# Tuning a nanobody against isopentenyl-diphosphate Delta-isomerase

A surface that mixes polar groups, charges and greasy side chains poses a chemical problem: a binder has to make up for every interaction with water that it takes away. Here a nanobody meets such a surface on isopentenyl-diphosphate Delta-isomerase from Pseudomonas. All structures and effects on binding are a prediction model's presumably reasonable guesses, not measurements.

Target sequence: MEETLILVDENDNETGSAQKLLIHQQGLRHRAFSIFIFDGQGRLLLQQRALGKYHSQGLWTNTCCGHPRLGEQIHTAAQRRLFEEMGLTCPLTKVASLLYREQVSNDLIEHEFDHLFVGTSDTQPVANPEEALAWAWLPLSDIPGRIAAEPDKYTIWFRKIFDTYTLTGLRAWQKIALAAPSTSHLGEPTEFKKIGG

Starting nanobody: EVQLLESGGGEVQPGGSLRLSCAASGFTLSDYTMSWYRQAPGKQREWVSVINTEGVTGYAESVKGRFTISRDNAKNTLYLQMSSLRAEDTAVYYCVRLNQSLESPDEEPDDYWGQGTLVTVKP

Folding the sequences together gives this model.
Amino acid sequence: MEETLILVDENDNETGSAQKLLIHQQGLRHRAFSIFIFDGQGRLLLQQRALGKYHSQGLWTNTCCGHPRLGEQIHTAAQRRLFEEMGLTCPLTKVASLLYREQVSNDLIEHEFDHLFVGTSDTQPVANPEEALAWAWLPLSDIPGRIAAEPDKYTIWFRKIFDTYTLTGLRAWQKIALAAPSTSHLGEPTEFKKIGG
Amino acid sequence: EVQLLESGGGEVQPGGSLRLSCAASGFTLSDYTMSWYRQAPGKQREWVSVINTEGVTGYAESVKGRFTISRDNAKNTLYLQMSSLRAEDTAVYYCVRLNQSLESPDEEPDDYWGQGTLVTVKP
Repeated sequence: MEETLILVDENDNETGSAQKLLIHQQGLRHRAFSIFIFDGQGRLLLQQRALGKYHSQGLWTNTCCGHPRLGEQIHTAAQRRLFEEMGLTCPLTKVASLLYREQVSNDLIEHEFDHLFVGTSDTQPVANPEEALAWAWLPLSDIPGRIAAEPDKYTIWFRKIFDTYTLTGLRAWQKIALAAPSTSHLGEPTEFKKIGG
Repeated sequence: EVQLLESGGGEVQPGGSLRLSCAASGFTLSDYTMSWYRQAPGKQREWVSVINTEGVTGYAESVKGRFTISRDNAKNTLYLQMSSLRAEDTAVYYCVRLNQSLESPDEEPDDYWGQGTLVTVKP
């Protein structure tokens, strides 16, 4: 069933709510977040979106994206979704906001006030197969060339973020992430449990 | 050669329990992320549960609290313990070896699927 998302103006002031599908069909501006997780070597974790997603199916993108629930703080939502989608728990630091509006399929538009977060993990993801098919760790320096060579393999918003902030900006985000501690993932499972074996 | 052989399906009353088994051969089951999927008649395949190499598990919301994924490394076998079964759980259940960790976006995920075992929850 469809979740209800928070509608916002261009300054991230809440203006209402609507069902997720309607929002994307009509291109309504809504609150969202994007997460960039780096490993200890500074590689960025990318995910490949599952084939059952509403749009951009099978495309490669940043570590995790999502939307806060009604009444949910954006930082809490980002941490919740990172765990639900990629099985990771770590401190997240907000580094930027991005407004964008892009056609993502014939019938769907992403129109977001996007809160951008960074963090680190030394633990490999456990991707929820309903959300992500696969994942890979890439050096940041490889990504602009990969996008330029095969832009259609990457989500529009991933390409937009690299266009907007450039490799220099993403390296600044990397430094921020690597300066923060990442120990929280060791003791705070929520929906995933370790079972012996 | 890689093989996944599911068993343990059958007919059960609502509220009943079944344990599905998936015998793996041609690879060491504990070296891979393993998953259960299901497909009801006329519907798309849907994810049910996953267990990674470290033993961390995940569940679809529709089965959380009722199903438990586990493995026996000595028998190279994956299990799905199903309880509180409902009519909507009727489906063919597939054991799947997931290949989610790729070197780069140049590769494709190469999941390996078993043949499936039918679970029917009587009306």

Numbering is sequential along each chain, with no antibody scheme. Each design is compared with the parent sequence, the best one so far.

## Design 1: E103R

Glu103, in the binder's CDR3 loop, only grazes target Ala136, Trp137 and Leu138. What does reversing its charge do?

Prediction: Expected affinity is about the same, and the parent sequence stays. Arginine brushes the same residues just as lightly, which suggests that charge matters little here.

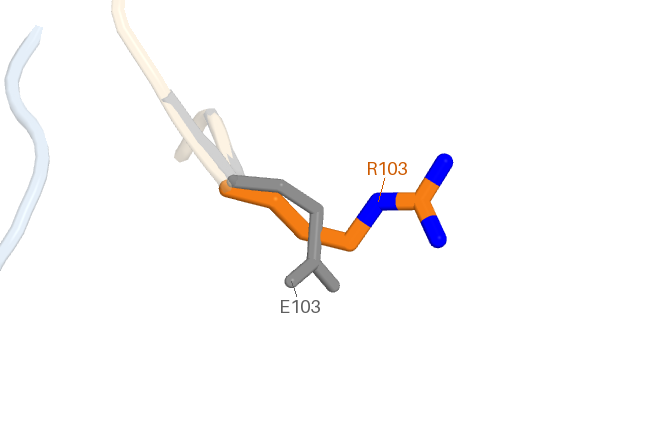
E103R, with the old side chain gray and the new one orange; target residues, otherwise blue, are too distant to be drawn. Only one of the repeated predictions is pictured each time, with dashes for its possible hydrogen bonds; the discussion ignores those that don't recur across predictions.

## Design 2: N99D

Asn99 in CDR3 makes no consistent contact with the target. How does the similarly shaped but charged aspartate fare?

Prediction: The predicted effect is strongly negative, and Asn99 stays. The nanobody can no longer be placed reliably on the target. Contacts do not explain this, though the amide might help shape the loop.

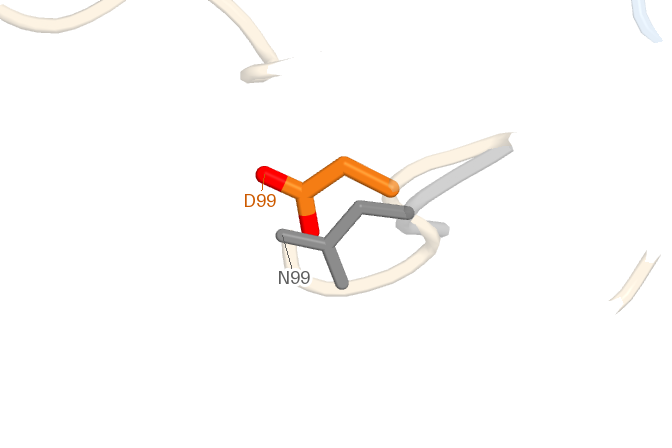
N99D laid onto the parent's pose, with no target residue near enough to show.

## Design 3: T57I

Thr57 in CDR2 hydrogen-bonds to the backbone of target Lys193 and rests against Ile195. What happens when isoleucine replaces it?

Prediction: Modelled affinity hardly moves, and the mutation is not kept. Ile57 loses those contacts and just skims target Lys194, while binder Gln100 gains packing against target Ala127. The threonine's contacts seem to be dispensable or easily offset.

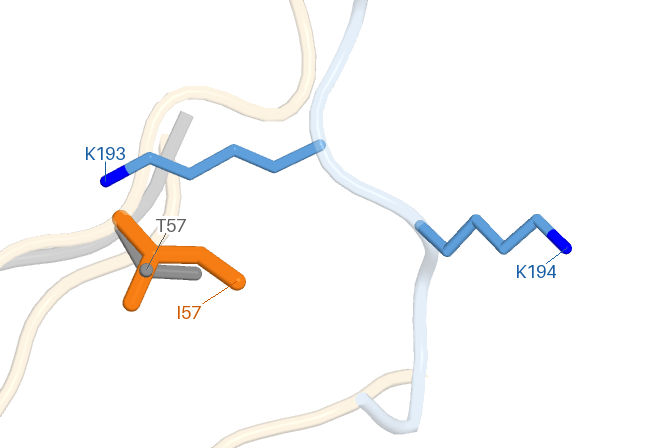
T57I near target Lys193 and Lys194, with the old binder laid onto the new pose.

## Design 4: P109Q

Pro109 in CDR3 lightly touches target Gln48, Leu133 and Ala134. What does a flexible, polar glutamine do here?

Prediction: Predicted affinity decreases sharply, so proline remains. No dependable binding pose emerges. With so little direct contact, the proline ring probably matters by restraining the loop's backbone.

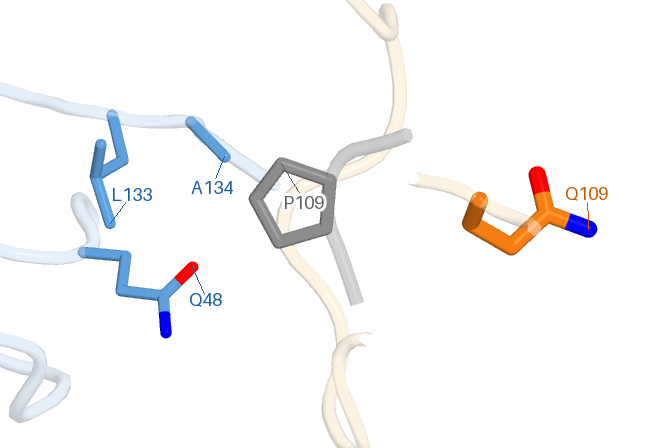
P109Q laid onto the parent's pose, beside target Gln48, Leu133 and Ala134.

## Design 5: V56R + E103S + D111E

Val56 in CDR2 sits against target Val126 and Phe192. In CDR3, Glu103 grazes the target strand around Trp137, and Asp111 has no lasting contact. What comes of arginine, serine and glutamate in their places?

Prediction: The combination is expected to enhance affinity greatly, and it becomes the parent sequence. The pose shifts. Arg56 hydrogen-bonds to the backbone of target Gly87 and Gln124 and lies against Thr123 and Val126. Binder Asn52 and Glu54 gain hydrogen bonds to the target backbone at Pro125 and Gln124, respectively. Meanwhile, binder Thr57 leaves target Ile195, and binder Gln100 loses its bond to target Ala127.

Ser103 and Glu111 engage the target no more than their predecessors. A better seating of CDR2 may explain the gain, but no single mutation can be credited.

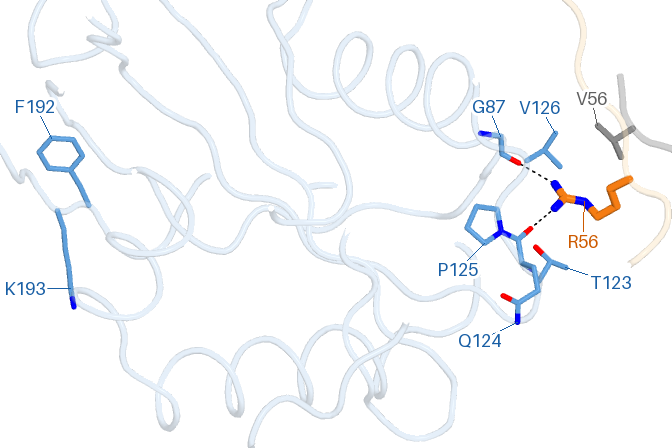
V56R with surrounding target residues, including Gly87, Thr123, Gln124, Val126 and Phe192.

## Design 6: S101V

Ser101 in CDR3 leans on target Trp135. How does a nonpolar valine compare beside this aromatic residue?

Prediction: Valine is expected to reduce affinity, and serine stays. Val101 still meets Trp135, so the contacts offer no explanation. Its branching or lack of a polar group may suit the loop less well.

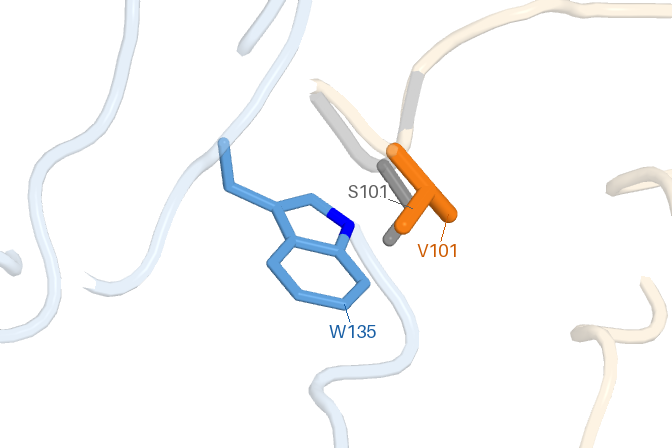
S101V next to target Trp135.

## Design 7: N52D

Asn52 in CDR2 hydrogen-bonds to the backbone of target Pro125. What if its amide becomes a carboxylate?

Prediction: There is a large decrease in predicted affinity, and Asn52 is retained. Asp52 only skirts target Pro125 and Val126, and binder Glu54 loses its bond and packing with target Gln124. A proline backbone can only accept hydrogen bonds, so the likely problem is that aspartate has no side-chain donor.

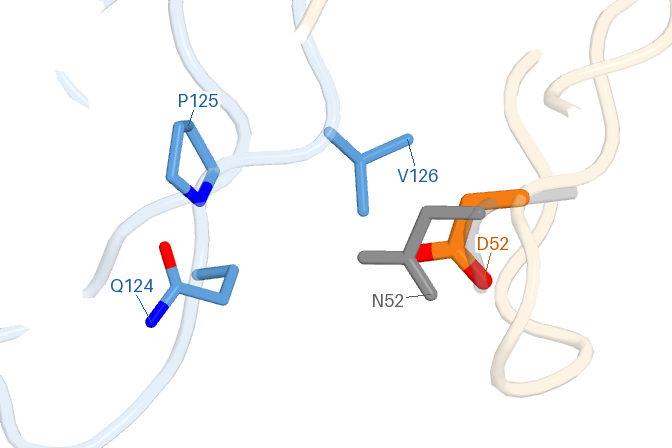
N52D beside target Gln124, Pro125 and Val126.

## Design 8: T57Y + Q100L + S103F

Binder Gln100 hydrogen-bonds to the backbone of target Ala132, and meets Trp135 through both packing and backbone pairing. Binder Thr57 and Ser103 make only glancing contacts, with target Val126 and the strand around Trp137. What do three more hydrophobic side chains bring?

Prediction: The predicted effect is negative and large, leaving the parent sequence unchanged. The model finds no convincing pose. Losing the glutamine's amide could be responsible, but so could the bulk of either new aromatic ring.

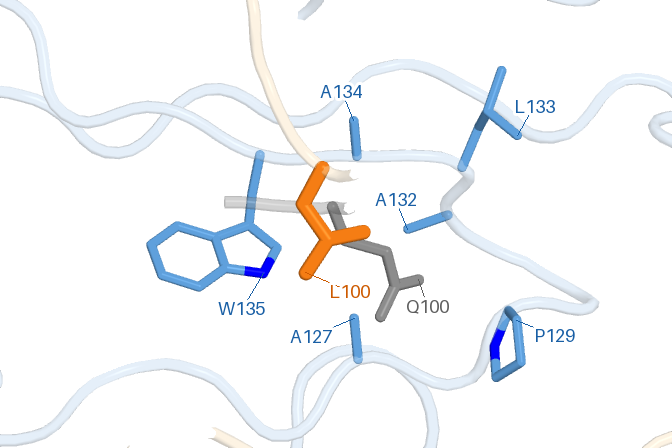
Q100L laid onto the parent's pose, near target Ala127, Ala132 and Trp135.

## Design 9: E54V + Q100G + S101P

Binder Glu54 touches target Gln124 and bonds to its backbone, while binder Gln100 and Ser101 both lie against target Trp135. How do valine, glycine and proline perform in these places?

Prediction: Computed affinity decreases steeply, and none is carried forward. The binding pose becomes uncertain. A flexible glycine beside a rigid proline may distort the stretch that pairs with the target strand, although E54V could also contribute.

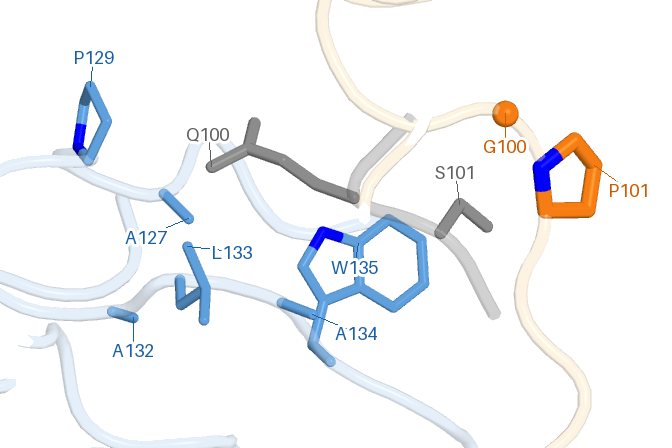
Q100G + S101P laid onto the parent's pose, near target Ala127, Pro129 and Ala132 through Trp135.

## Design 10: P105M

Pro105 in CDR3 nestles against target Trp60 and Leu138, and its backbone hydrogen-bonds to Lys153. What does the longer methionine do on this patch?

Prediction: It is expected to reduce affinity substantially, so proline stays. Met105 keeps the packing partners and also reaches target Arg146 and Tyr154, but the hydrogen bond disappears. Binder Asp106 loses its salt bridge to target Lys153, and framework Trp47 comes away from target Glu130. The compact ring presumably holds the loop where its polar groups can pair.

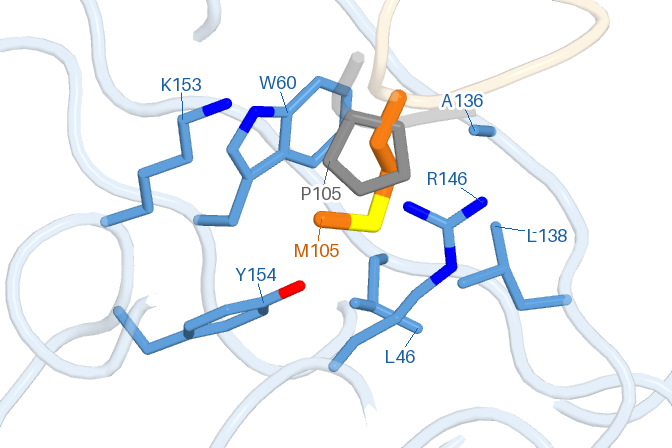
P105M among target residues including Trp60, Leu138, Arg146, Lys153 and Tyr154.

## Design 11: G58L

Gly58 in CDR2 has no side chain and scarcely reaches target Val126. What happens when leucine takes its place?

Prediction: Predicted affinity increases, and G58L joins the parent sequence. Leu58 fits against target Phe83, Val126 and Asn128, and binder Leu98 gains contact with target Pro129. The new side chain probably covers a largely nonpolar patch that glycine leaves open.

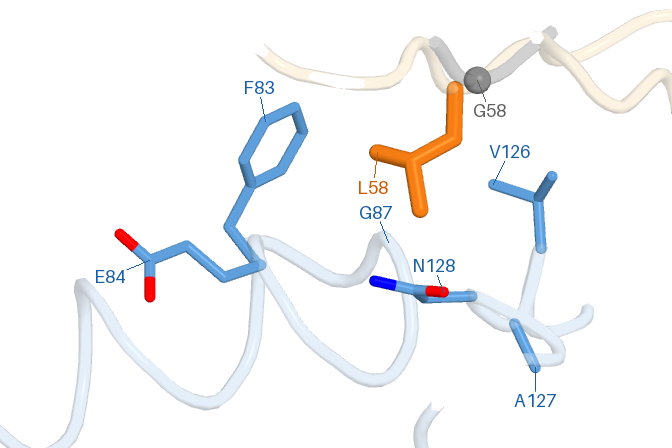
G58L with nearby target residues, including Phe83, Val126 and Asn128.

## Design 12: R56V

Binder Arg56 bonds to the backbone of target Gly87 and Gln124 and rests on Val126. What does a return to valine do?

Prediction: The predicted effect is positive, making this the parent sequence. Val56 keeps only the Val126 contact, where binder Val50 now joins it. Binder Asn52 and Gln100 gain bonds to the target backbone at Gln124 and Ala127, respectively. Binder Tyr37 and Leu98 part from target Pro129, and binder Trp47 loses a bond to target Glu130.

With Leu58 present, a compact side chain may let CDR2 settle more closely around target Val126. Arginine's hydrogen bonds appear unnecessary in this setting.

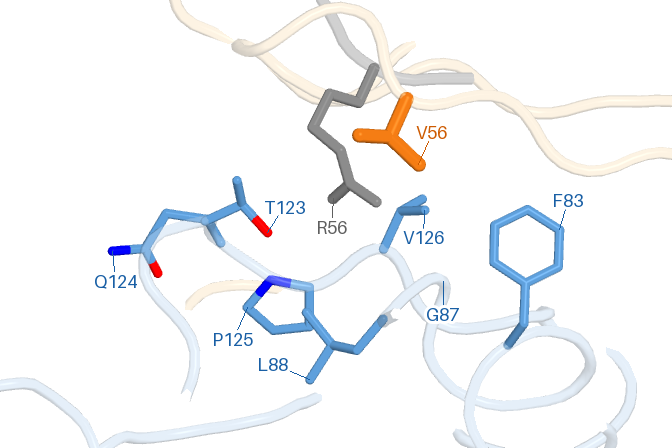
R56V with target residues including Gly87, Gln124 and Val126.

## Design 13: E54D + S101Y + L102P

Binder Glu54 contacts target Thr123 and Gln124, and binder Ser101 touches target Trp135. Binder Leu102 covers target Trp60 and Ala134 while pairing backbone to backbone with Trp135. What follows from aspartate, tyrosine and proline here?

Prediction: Expected affinity decreases markedly, and the parent sequence stands. The shorter Asp54 loses the bond to target Gln124, while Tyr101 adds contact with target Ala136. Pro102 keeps the packing but, lacking a backbone NH, loses the pairing. Binder Pro105 and Pro109 also lose their links to target Lys153 and Ala134. The broken pairing is a plausible cause, though it is not tested alone.

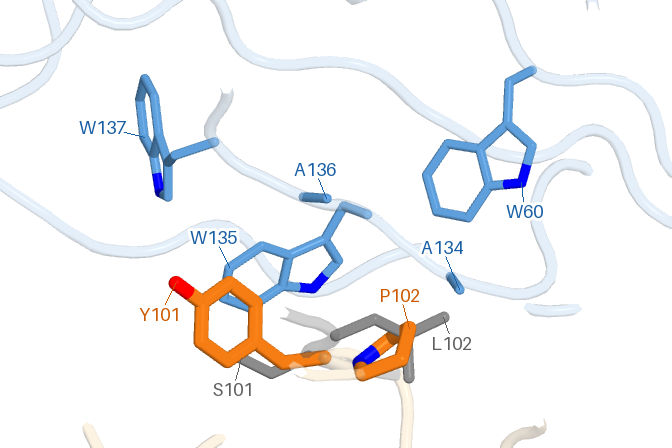
S101Y + L102P beside target Trp60 and Ala134 through Trp137.

## Design 14: N52L

Binder Asn52 now bonds to the backbone of target Gln124 and Pro125 and touches Val126. How does leucine, similar in size but nonpolar, compare?

Prediction: The modelled effect is strongly negative, and asparagine stays. Leu52 keeps only the Val126 contact, and binder Glu54 detaches from target Thr123 and Gln124. As with aspartate, removing the side-chain donor seems to loosen this part of CDR2.

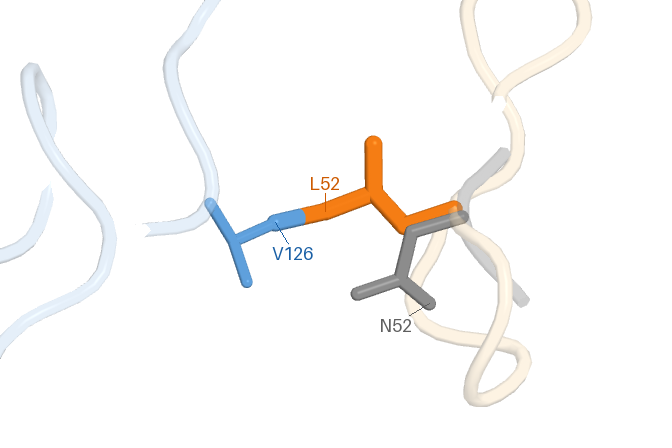
N52L beside target Val126, with the old binder laid onto the new pose.

## Design 15: V56T + S101N + L102R

Binder Val56 and Ser101 rest on target Val126 and Trp135, respectively. Binder Leu102 lies across target Trp60 and Ala134 and pairs with the Trp135 backbone. What do threonine, asparagine and arginine change?

Prediction: Computed affinity is essentially unchanged, and the parent sequence is kept. All three preserve their predecessors' contacts, including the backbone pairing, with arginine's hydrocarbon stem presumably standing in for leucine. Binder Pro105 and Pro109 lose the same links as in design 13, so those losses alone are unlikely to explain that decline.

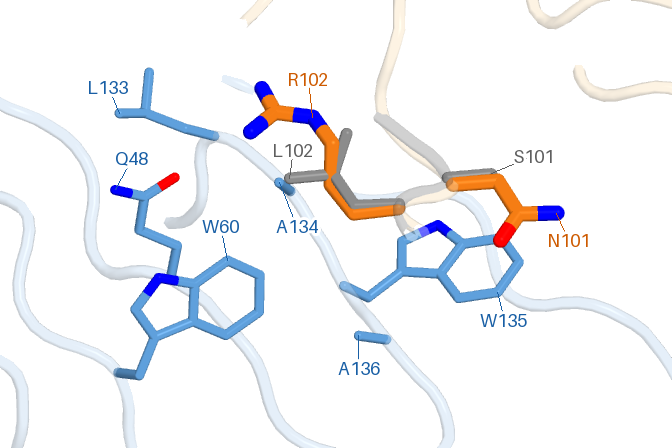
S101N + L102R with target residues including Trp60, Ala134 and Trp135.

## The final sequence: G58L + E103S + D111E

Design 12 is the best overall, with a confidently modelled interface and a large predicted gain over the start.

Final nanobody: EVQLLESGGGEVQPGGSLRLSCAASGFTLSDYTMSWYRQAPGKQREWVSVINTEGVTLYAESVKGRFTISRDNAKNTLYLQMSSLRAEDTAVYYCVRLNQSLSSPDEEPDEYWGQGTLVTVKP

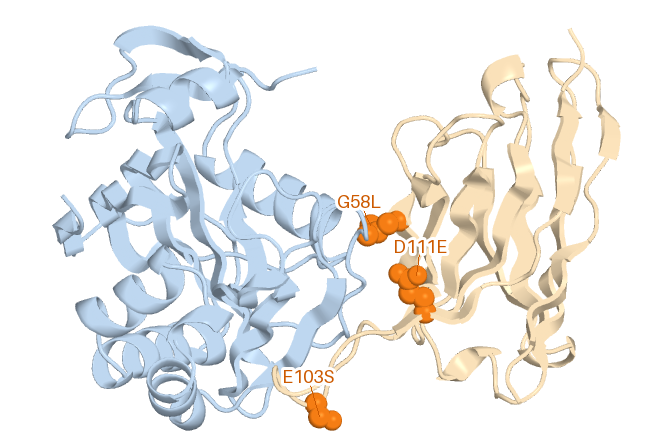
The final complex, with the target pale blue, the binder pale orange and the side chains of G58L + E103S + D111E as orange spheres.

## What this target wants from a binder

In CDR2, the predictions favor nonpolar packing around target Val126, with leucine at binder position 58 and, alongside it, a compact residue such as valine at 56. Binder Asn52 and Glu54 tie this cluster to the target backbone, and position 52 appears to need its amide.

In CDR3, they favor backbone pairing with target Trp135 through binder Gln100 and position 102, where leucine fits and arginine seems tolerated. A small polar residue suits position 101. Binder Pro105 covers target Trp60 and Leu138, while binder Asp106 supplies a negative charge for target Arg146 and Lys153.

The predictions argue against aspartate or leucine at binder position 52, valine at 101, methionine at 105 and, less certainly, proline within the pairing stretch. They also favor keeping binder Asn99 and Pro109, which may support the loop's shape despite having little or no contact with the target.